Designing a minibinder against a phasin domain

A tryptophan, the only one in the target sequence, stood among leucines, isoleucines and phenylalanines on a largely helical, hydrophobic site. The target was a phasin domain-containing protein from Betaproteobacteria, possibly just one domain of it, and the binder was a 64-residue design with three helices.

Target sequence: MSNQVSFNPESYQKYVSDIRKLVSNINEINQKIISSNQDYATESYKAYEEHMQALMSSKNPMDYFNINRRYVQESSSRFQRLLTKRYSLFDELSKKLMDQNNIMFLFPQQIQDAILKFRQSGKMDMLNPDLWSKFTNMLTNRV

Starting binder: SEEKEKIRKAIEELIDELDVDNFFKEARKQADGDDAGGDFFFLLLLLIAAAKALKKLLRKLEKS

Predicted starting complex, target first:
């Protein structure tokens, strides 16, 4: 057994494995977000086309009102499904980030703080543009 | 050592597998006129953090 304290291959292999899991989880969530965005865009375009066709076949003001009301209701429901999916994906990500404590110390402190805040709130604070700009600038200016 | 070299290669391969520039490009496309932009920026932040963690680990390994 070496008296040197600098190299432990099992520790390094564990860190690489844990970082690989993190990257895999990020990519998985990213693909699910992209897929949900594409589904929402496709469904929204289709709904708009159906709405325009219904308006063109409208014969009186009552039909016009009901057609528009249905479209607003359907659009609201579609957007709520998108939001529900997003919250589910970020909840999934939050749980997976809890498993990454072994590599947390390798991250800059600002990233550690952001992860902890994300785990507490789970969501919407990540949409603050000022907060994201601050973190992004600190990370990119180091490279 | 041969173990050190295997670990260095694994780290370097994982750094190469990280495509931060492509992920950043995709995040910008999603952010343009899209409410989902904040979601991608957090994922990008984590990916950049992973890349920095790998580079830090590689420097530690080279010194060992």
């Amino acid at each position: 057994m070496s008296n040197q304290v600098s190299f432990n291959p099992e520790s390094y292999q564990k860190y690489v494995s844990d970082i690989r899991k993190l990257v895999s989880n990020i990519n998985e969530i990213n693909q699910k977000i992209i897929s949900s965005n594409q589904d929402y865009a496709t469904e929204s375009y289709k709904a708009y086309e159906e709405h325009m066709q219904a308006l063109m076949s409208s014969k009186n003001p009552m039909d016009y009102f009901n057609i528009n009301r249905r479209y607003v209701q359907e659009s609201s429901s579609r957007f709520q499904r998108l939001l529900t999916k997003r919250y589910s994906l970020f909840d999934e990500l939050s749980k997976k980030l809890m498993d990454q404590n072994n590599i947390m110390f390798l991250f800059p402190q600002q990233i550690q703080d952001a992860i902890l805040k994300f785990r507490q709130s789970g969501k919407m604070d990540m949409l603050n543009p000022d907060l994201w700009s601050k973190f992004t600038n600190m990370l990119t200016n180091r490279v | 050592s041969e173990e050190k070299e295997k670990i260095r290669k694994a780290i370097e391969e994982l750094i190469d597998e990280l495509d931060v520039d492509n992920f950043f490009k995709e995040a910008r496309k999603q952010a343009d006129g899209d409410d989902a932009g904040g979601d991608f920026f957090f994922l990008l932040l984590l990916l950049i953090a992973a890349a920095k963690a790998l580079k830090k680990l590689l420097r530690k390994l080279e010194k060992s």

Nothing was measured in a laboratory: every structure and outcome was computed. Each round was compared with the parent sequence, the best design up to that point. Mutations were always in the binder, and other numbered residues belong to the target unless marked as the binder's.

Round 1 combined isoleucine 48 to methionine with leucine 54 to phenylalanine, for a large predicted loss. In the third helix, the original side chains had rested against Leu139 and Ile19, respectively. The variant could not be placed reliably, so crowding by the new ring was only a possible explanation.

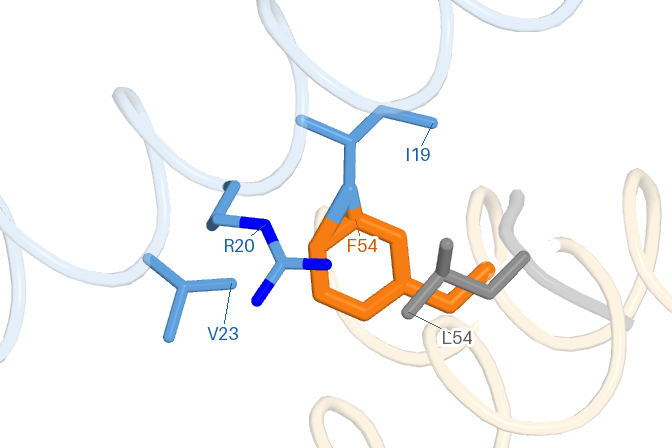
Leucine 54 to phenylalanine near Ile19, Arg20 and Val23, with the old side chain gray, the new one orange and the target blue. Only one of the repeated predictions is pictured each time, with dashes for its possible hydrogen bonds; the text counts only contacts that most of the models share.

Round 2 tried phenylalanine 40 to tyrosine, alanine 50 to serine and leucine 57 to tyrosine, and was predicted to be very damaging. Position 40 had met Asn30, Ile33 and Ile34, and position 57 Tyr12 and Tyr15. No dependable structure emerged; each mutation added a hydroxyl, perhaps costly on so greasy a surface.

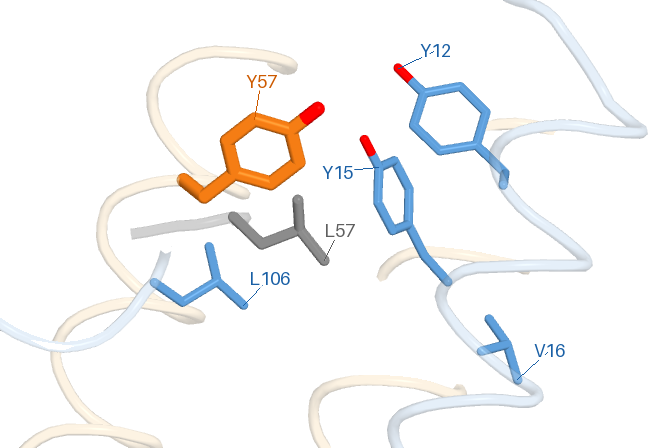
Leucine 57 to tyrosine beside Tyr12, Tyr15, Val16 and Leu106.

In round 3, alanine 36 to glycine, leucine 46 to alanine and alanine 53 to serine were expected to hurt badly. The leucine had reached Ile26, Leu97 and Ile115, while position 53 lay against Leu106 and Phe107. Lost hydrophobic packing was plausible, though the variant's placement was uncertain.

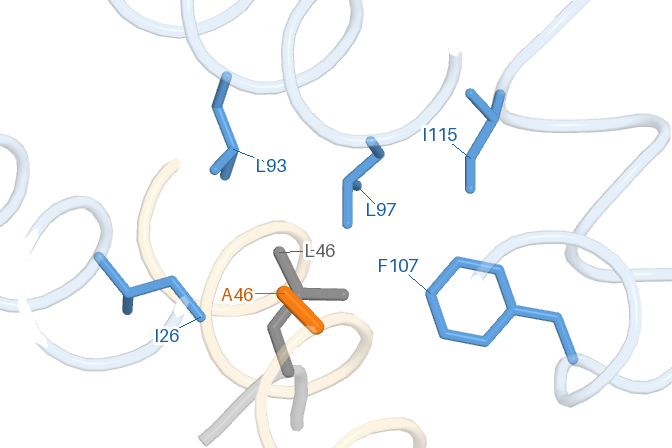
Leucine 46 to alanine among Ile26, Leu93, Leu97 and Ile115.

Round 4 made glutamate 3 to arginine, phenylalanine 40 to glutamate and leucine 54 to glutamate, which were predicted to impair binding severely. Again no arrangement was trustworthy. Charges at positions formerly touching Ile33 and Ile19 may have been hard to bury.

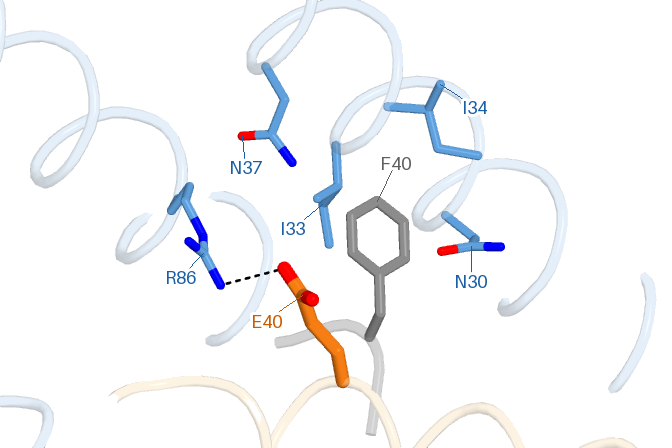
Phenylalanine 40 to glutamate near Asn30, Ile33 and Ile34.

Round 5 paired phenylalanine 24 to tyrosine with leucine 54 to alanine, a predicted gain. Position 24, in the second helix, had lacked a consistent partner but now reached Leu139. The alanine only grazed Ile19, and the binder's Lys60 picked up Phe105. A smaller residue at 54 may have let the helix settle differently, but neither mutation was tested alone. Both entered the parent sequence.

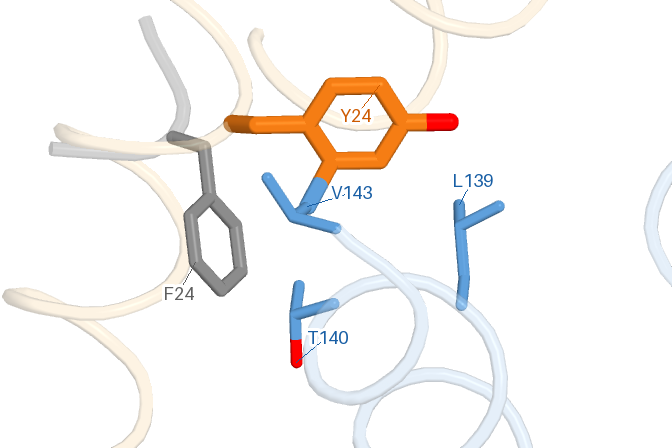
Phenylalanine 24 to tyrosine near Leu139, Thr140 and Val143, with the old binder overlaid on the new pose.

Round 6 brought lysine 4 to leucine, leucine 18 to proline and aspartate 39 to glutamate, and was predicted to diminish binding. Position 4 left Phe7, and the loop proline scarcely reached Val23. The glutamate kept the salt bridge to Arg86 but lost Ile33. The binder also shifted, breaking the salt bridge from its Glu17 to Arg20.

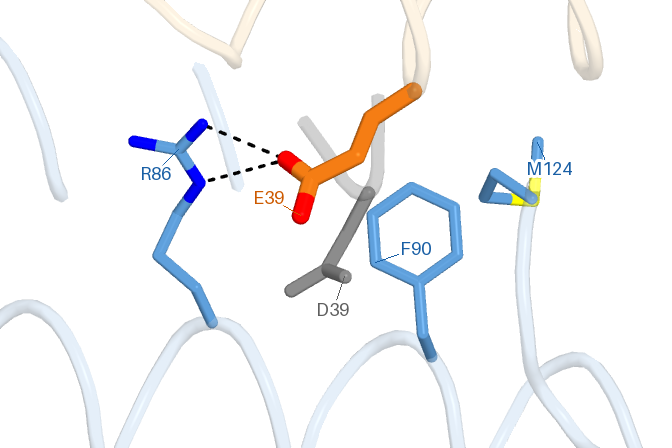
Aspartate 39 to glutamate near Arg86 and Phe90, with the old binder overlaid on the new pose.

In round 7, glutamate 17 to tyrosine, leucine 45 to tyrosine and alanine 54 to isoleucine gave a steep predicted loss. Tyrosine could not replace the charge pairing with Arg20, and may have been too bulky where the leucine met Trp132, Thr136 and Leu139. Without a credible structure, these remained inferences.

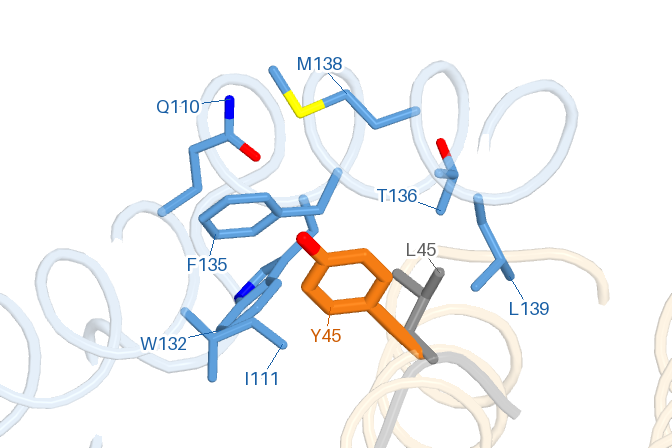
Leucine 45 to tyrosine near Trp132, Phe135, Thr136 and Leu139.

Round 8, isoleucine 11 to glutamate with lysine 60 to tyrosine, was predicted to be highly damaging. The original residues had touched Val16 and Phe105, respectively. The new complex was too uncertain to read, but a carboxylate would be a poor partner for valine.

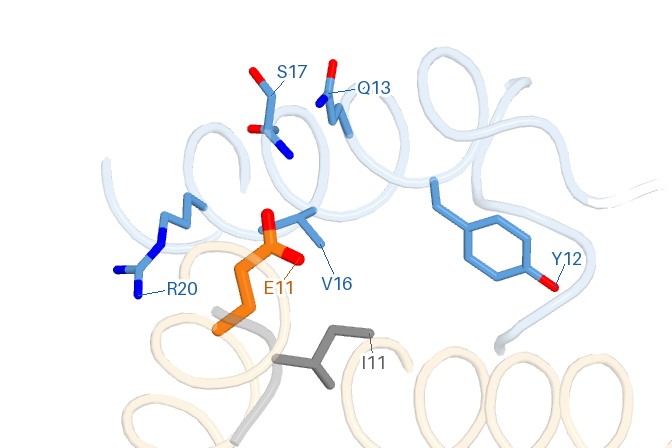
Isoleucine 11 to glutamate near Val16 and Arg20, with the variant overlaid on the earlier pose.

Round 9 combined aspartate 39 to leucine, phenylalanine 41 to lysine and alanine 49 to glycine, and was predicted to improve binding. Position 39 gave up its Arg86 salt bridge and nestled among Ile33, Leu89 and Phe118, apparently a good setting for a hydrocarbon. The lysine hydrogen-bonded to Thr136 and lay along Leu139, while the glycine kept only faint contact with Phe107 and Ile111. The binder's Tyr24 also gained a hydrogen bond to the Val143 backbone. All three mutations joined the parent sequence, sharing the credit.

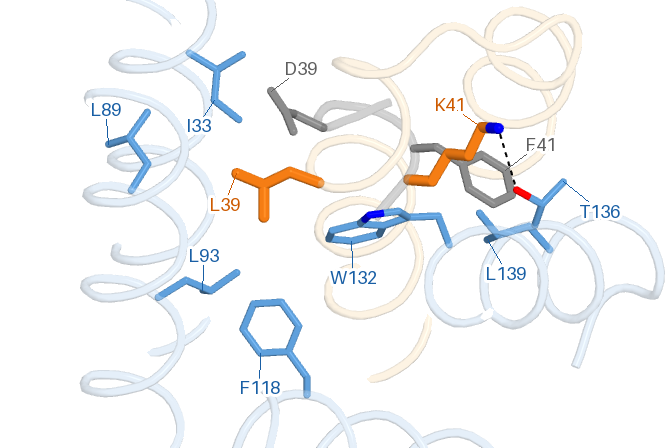
Aspartate 39 to leucine and phenylalanine 41 to lysine, with Ile33, Leu89, Phe118, Thr136 and Leu139.

Round 10 tested leucine 45 to threonine, lysine 60 to methionine and leucine 61 to valine, which were expected to hurt. Threonine retained Ile111 but lost Phe135, Met138 and Leu139, probably being too short. Position 60 lost a backbone hydrogen bond with Tyr12, valine no longer reached Phe7, and the binder's Tyr24 let go of the target's tail.

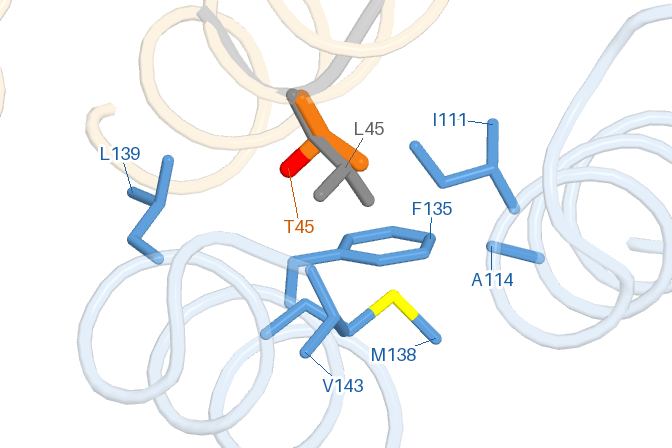
Leucine 45 to threonine near Ile111, Phe135, Met138 and Leu139.

In round 11, glutamate 17 to tyrosine, lysine 56 to isoleucine and leucine 57 to phenylalanine were predicted to diminish binding sharply. No reliable complex was obtained. The replacements could make neither the Arg20 salt bridge nor the lysine's hydrogen bond to the Phe105 backbone, and the ring may have crowded Tyr12 and Tyr15.

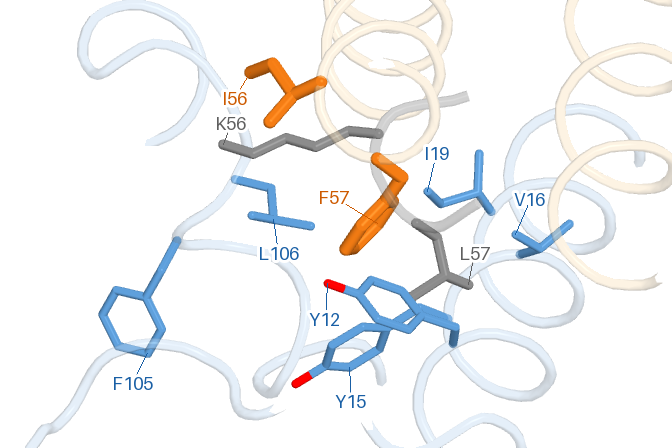
Leucine 57 to phenylalanine and lysine 56 to isoleucine near Tyr12, Tyr15, Phe105 and Leu106.

Round 12 introduced glutamate 3 to tyrosine, leucine 61 to isoleucine and serine 64 to alanine, for a large predicted loss. These positions near the binder's ends kept their partners among Phe7, Pro9 and Tyr12, so local contacts did not explain it. Farther away, the binder's Asp21 lost its salt bridge to Arg142, and its Tyr24 lost Leu139 and Val143.

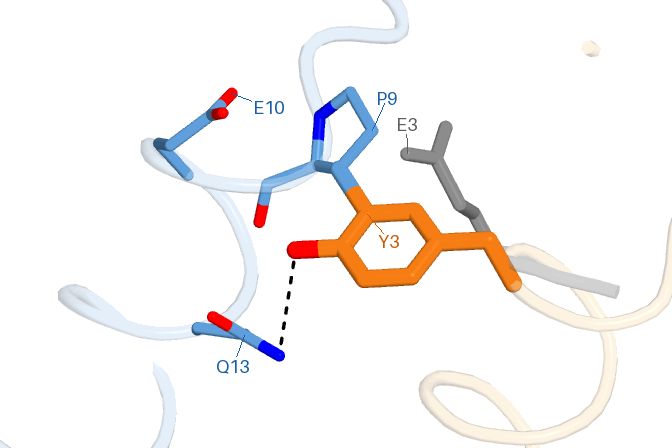
Glutamate 3 to tyrosine near Pro9, Glu10 and Gln13, with the old binder overlaid on the new pose.

Round 13, leucine 43 to alanine with lysine 52 to leucine, was predicted to impair binding. Alanine largely withdrew from the patch of Ile26, Ile29, Asn30 and Leu93. Position 52 gained Met138 and Leu139 but surrendered its hydrogen bond to the Val143 backbone. The added packing apparently did not repay the losses.

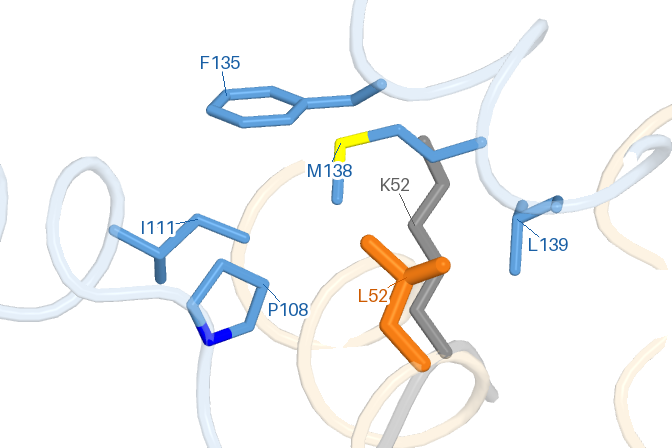
Lysine 52 to leucine near Pro108, Met138 and Leu139, with the old binder overlaid on the new pose.

In round 14, lysine 41 to tyrosine, phenylalanine 42 to tyrosine and leucine 44 to alanine were predicted to be damaging. Position 41 traded Thr136 and Leu139 for Met126 and Trp132. The ring at 42 moved from Ala114 and Phe135 toward Met124 and Met126, perhaps to accommodate its hydroxyl. Position 44 had no lasting target contact either way.

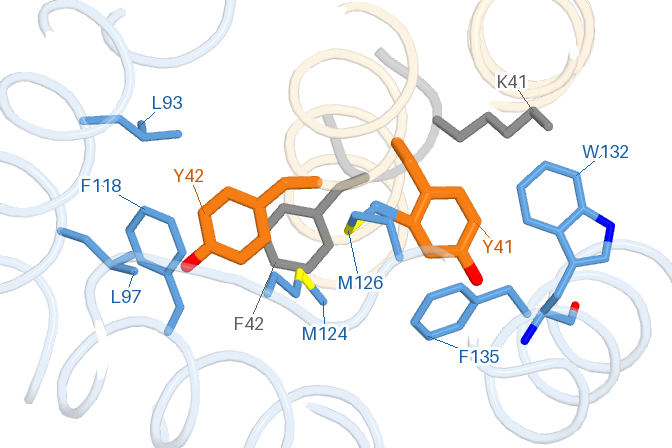
Phenylalanine 42 to tyrosine and lysine 41 to tyrosine near Leu93, Phe118, Met126 and Trp132.

Round 15 made isoleucine 7 to leucine, phenylalanine 42 to tyrosine and alanine 50 to isoleucine, and was expected to hurt greatly. Position 7 lost Phe7, and the tyrosine again left Ala114 and Phe135. Isoleucine 50 of the binder pressed against Leu22, Val23 and Phe107, where alanine had hardly made contact. The binder shifted, possibly wedged by that extra bulk.

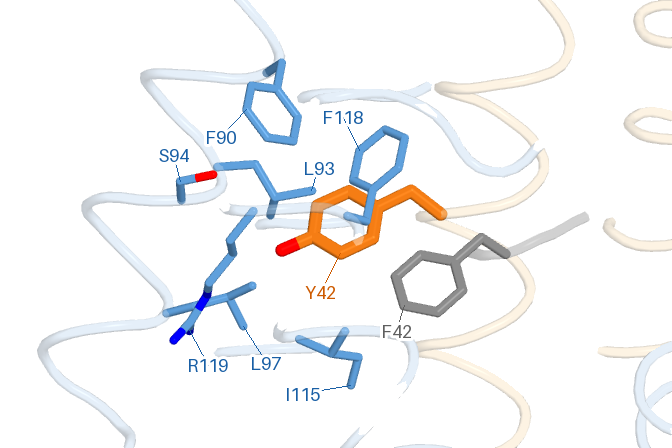
Phenylalanine 42 to tyrosine among Phe90, Leu93, Leu97, Ile115 and Phe118.

Round 16 paired leucine 46 to serine with leucine 61 to valine, a heavy predicted loss. Serine lost Leu93 and Ile115, while valine kept Phe7 and Tyr12. The binder moved and lost contacts with Leu139 and Arg142. Together with round 3, this suggested that position 46 needed a large hydrophobic side chain.

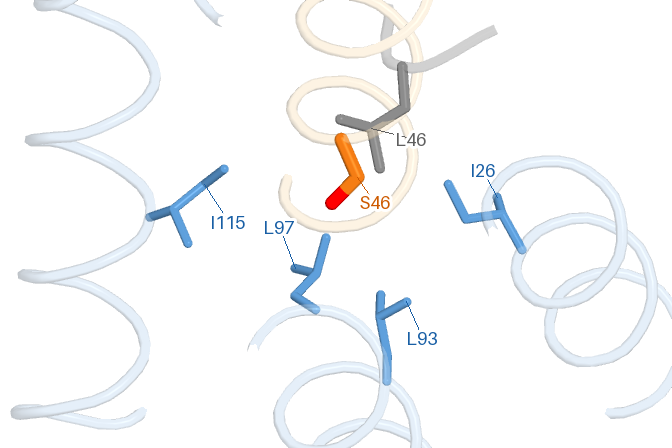
Leucine 46 to serine among Ile26, Leu93, Leu97 and Ile115.

The best design came from round 9 and carried Tyr24, Leu39, Lys41, Gly49 and Ala54. Its interface was modelled with confidence and predicted to be far better than that of the start.

Final binder: SEEKEKIRKAIEELIDELDVDNFYKEARKQADGDDAGGLFKFLLLLLIGAAKAAKKLLRKLEKS

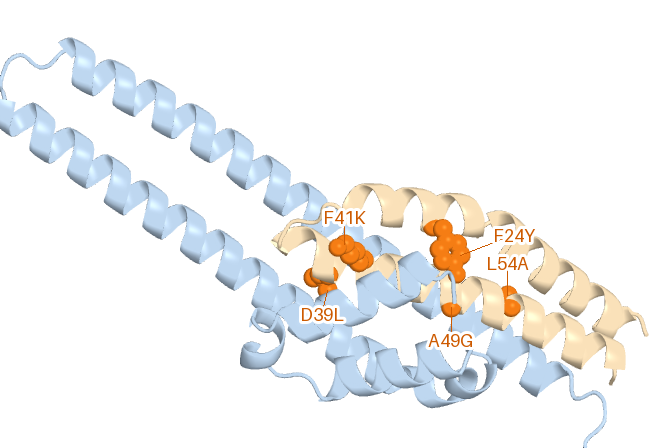
The final complex, with the target pale blue, the binder pale orange and side chains differing from the start as orange spheres.

The predictions favored a hydrophobic third helix, with the binder's Leu39, Phe42, Leu43, Leu45 and Leu46 filling the surface formed by the target's Ile26, Ile33, Leu93, Leu97, Phe118 and Phe135. Small residues suited binder positions 49, 50 and 54, while its Ile7, Ile11, Leu57 and Leu61 covered the target's N-terminal stretch.

Around this core, they favored polar partners: the binder's Glu17 and Asp21 for Arg20 and Arg142, its Lys41 for Thr136, and its Tyr24, Lys52 and Lys56 for exposed backbone at Val143 and Phe105. They argued against shortening the core leucines, putting charges against hydrophobic residues, adding a hydroxyl at 42 or placing rings at 54 and 57. Because mutations always came in groups, each of these preferences remained an inference.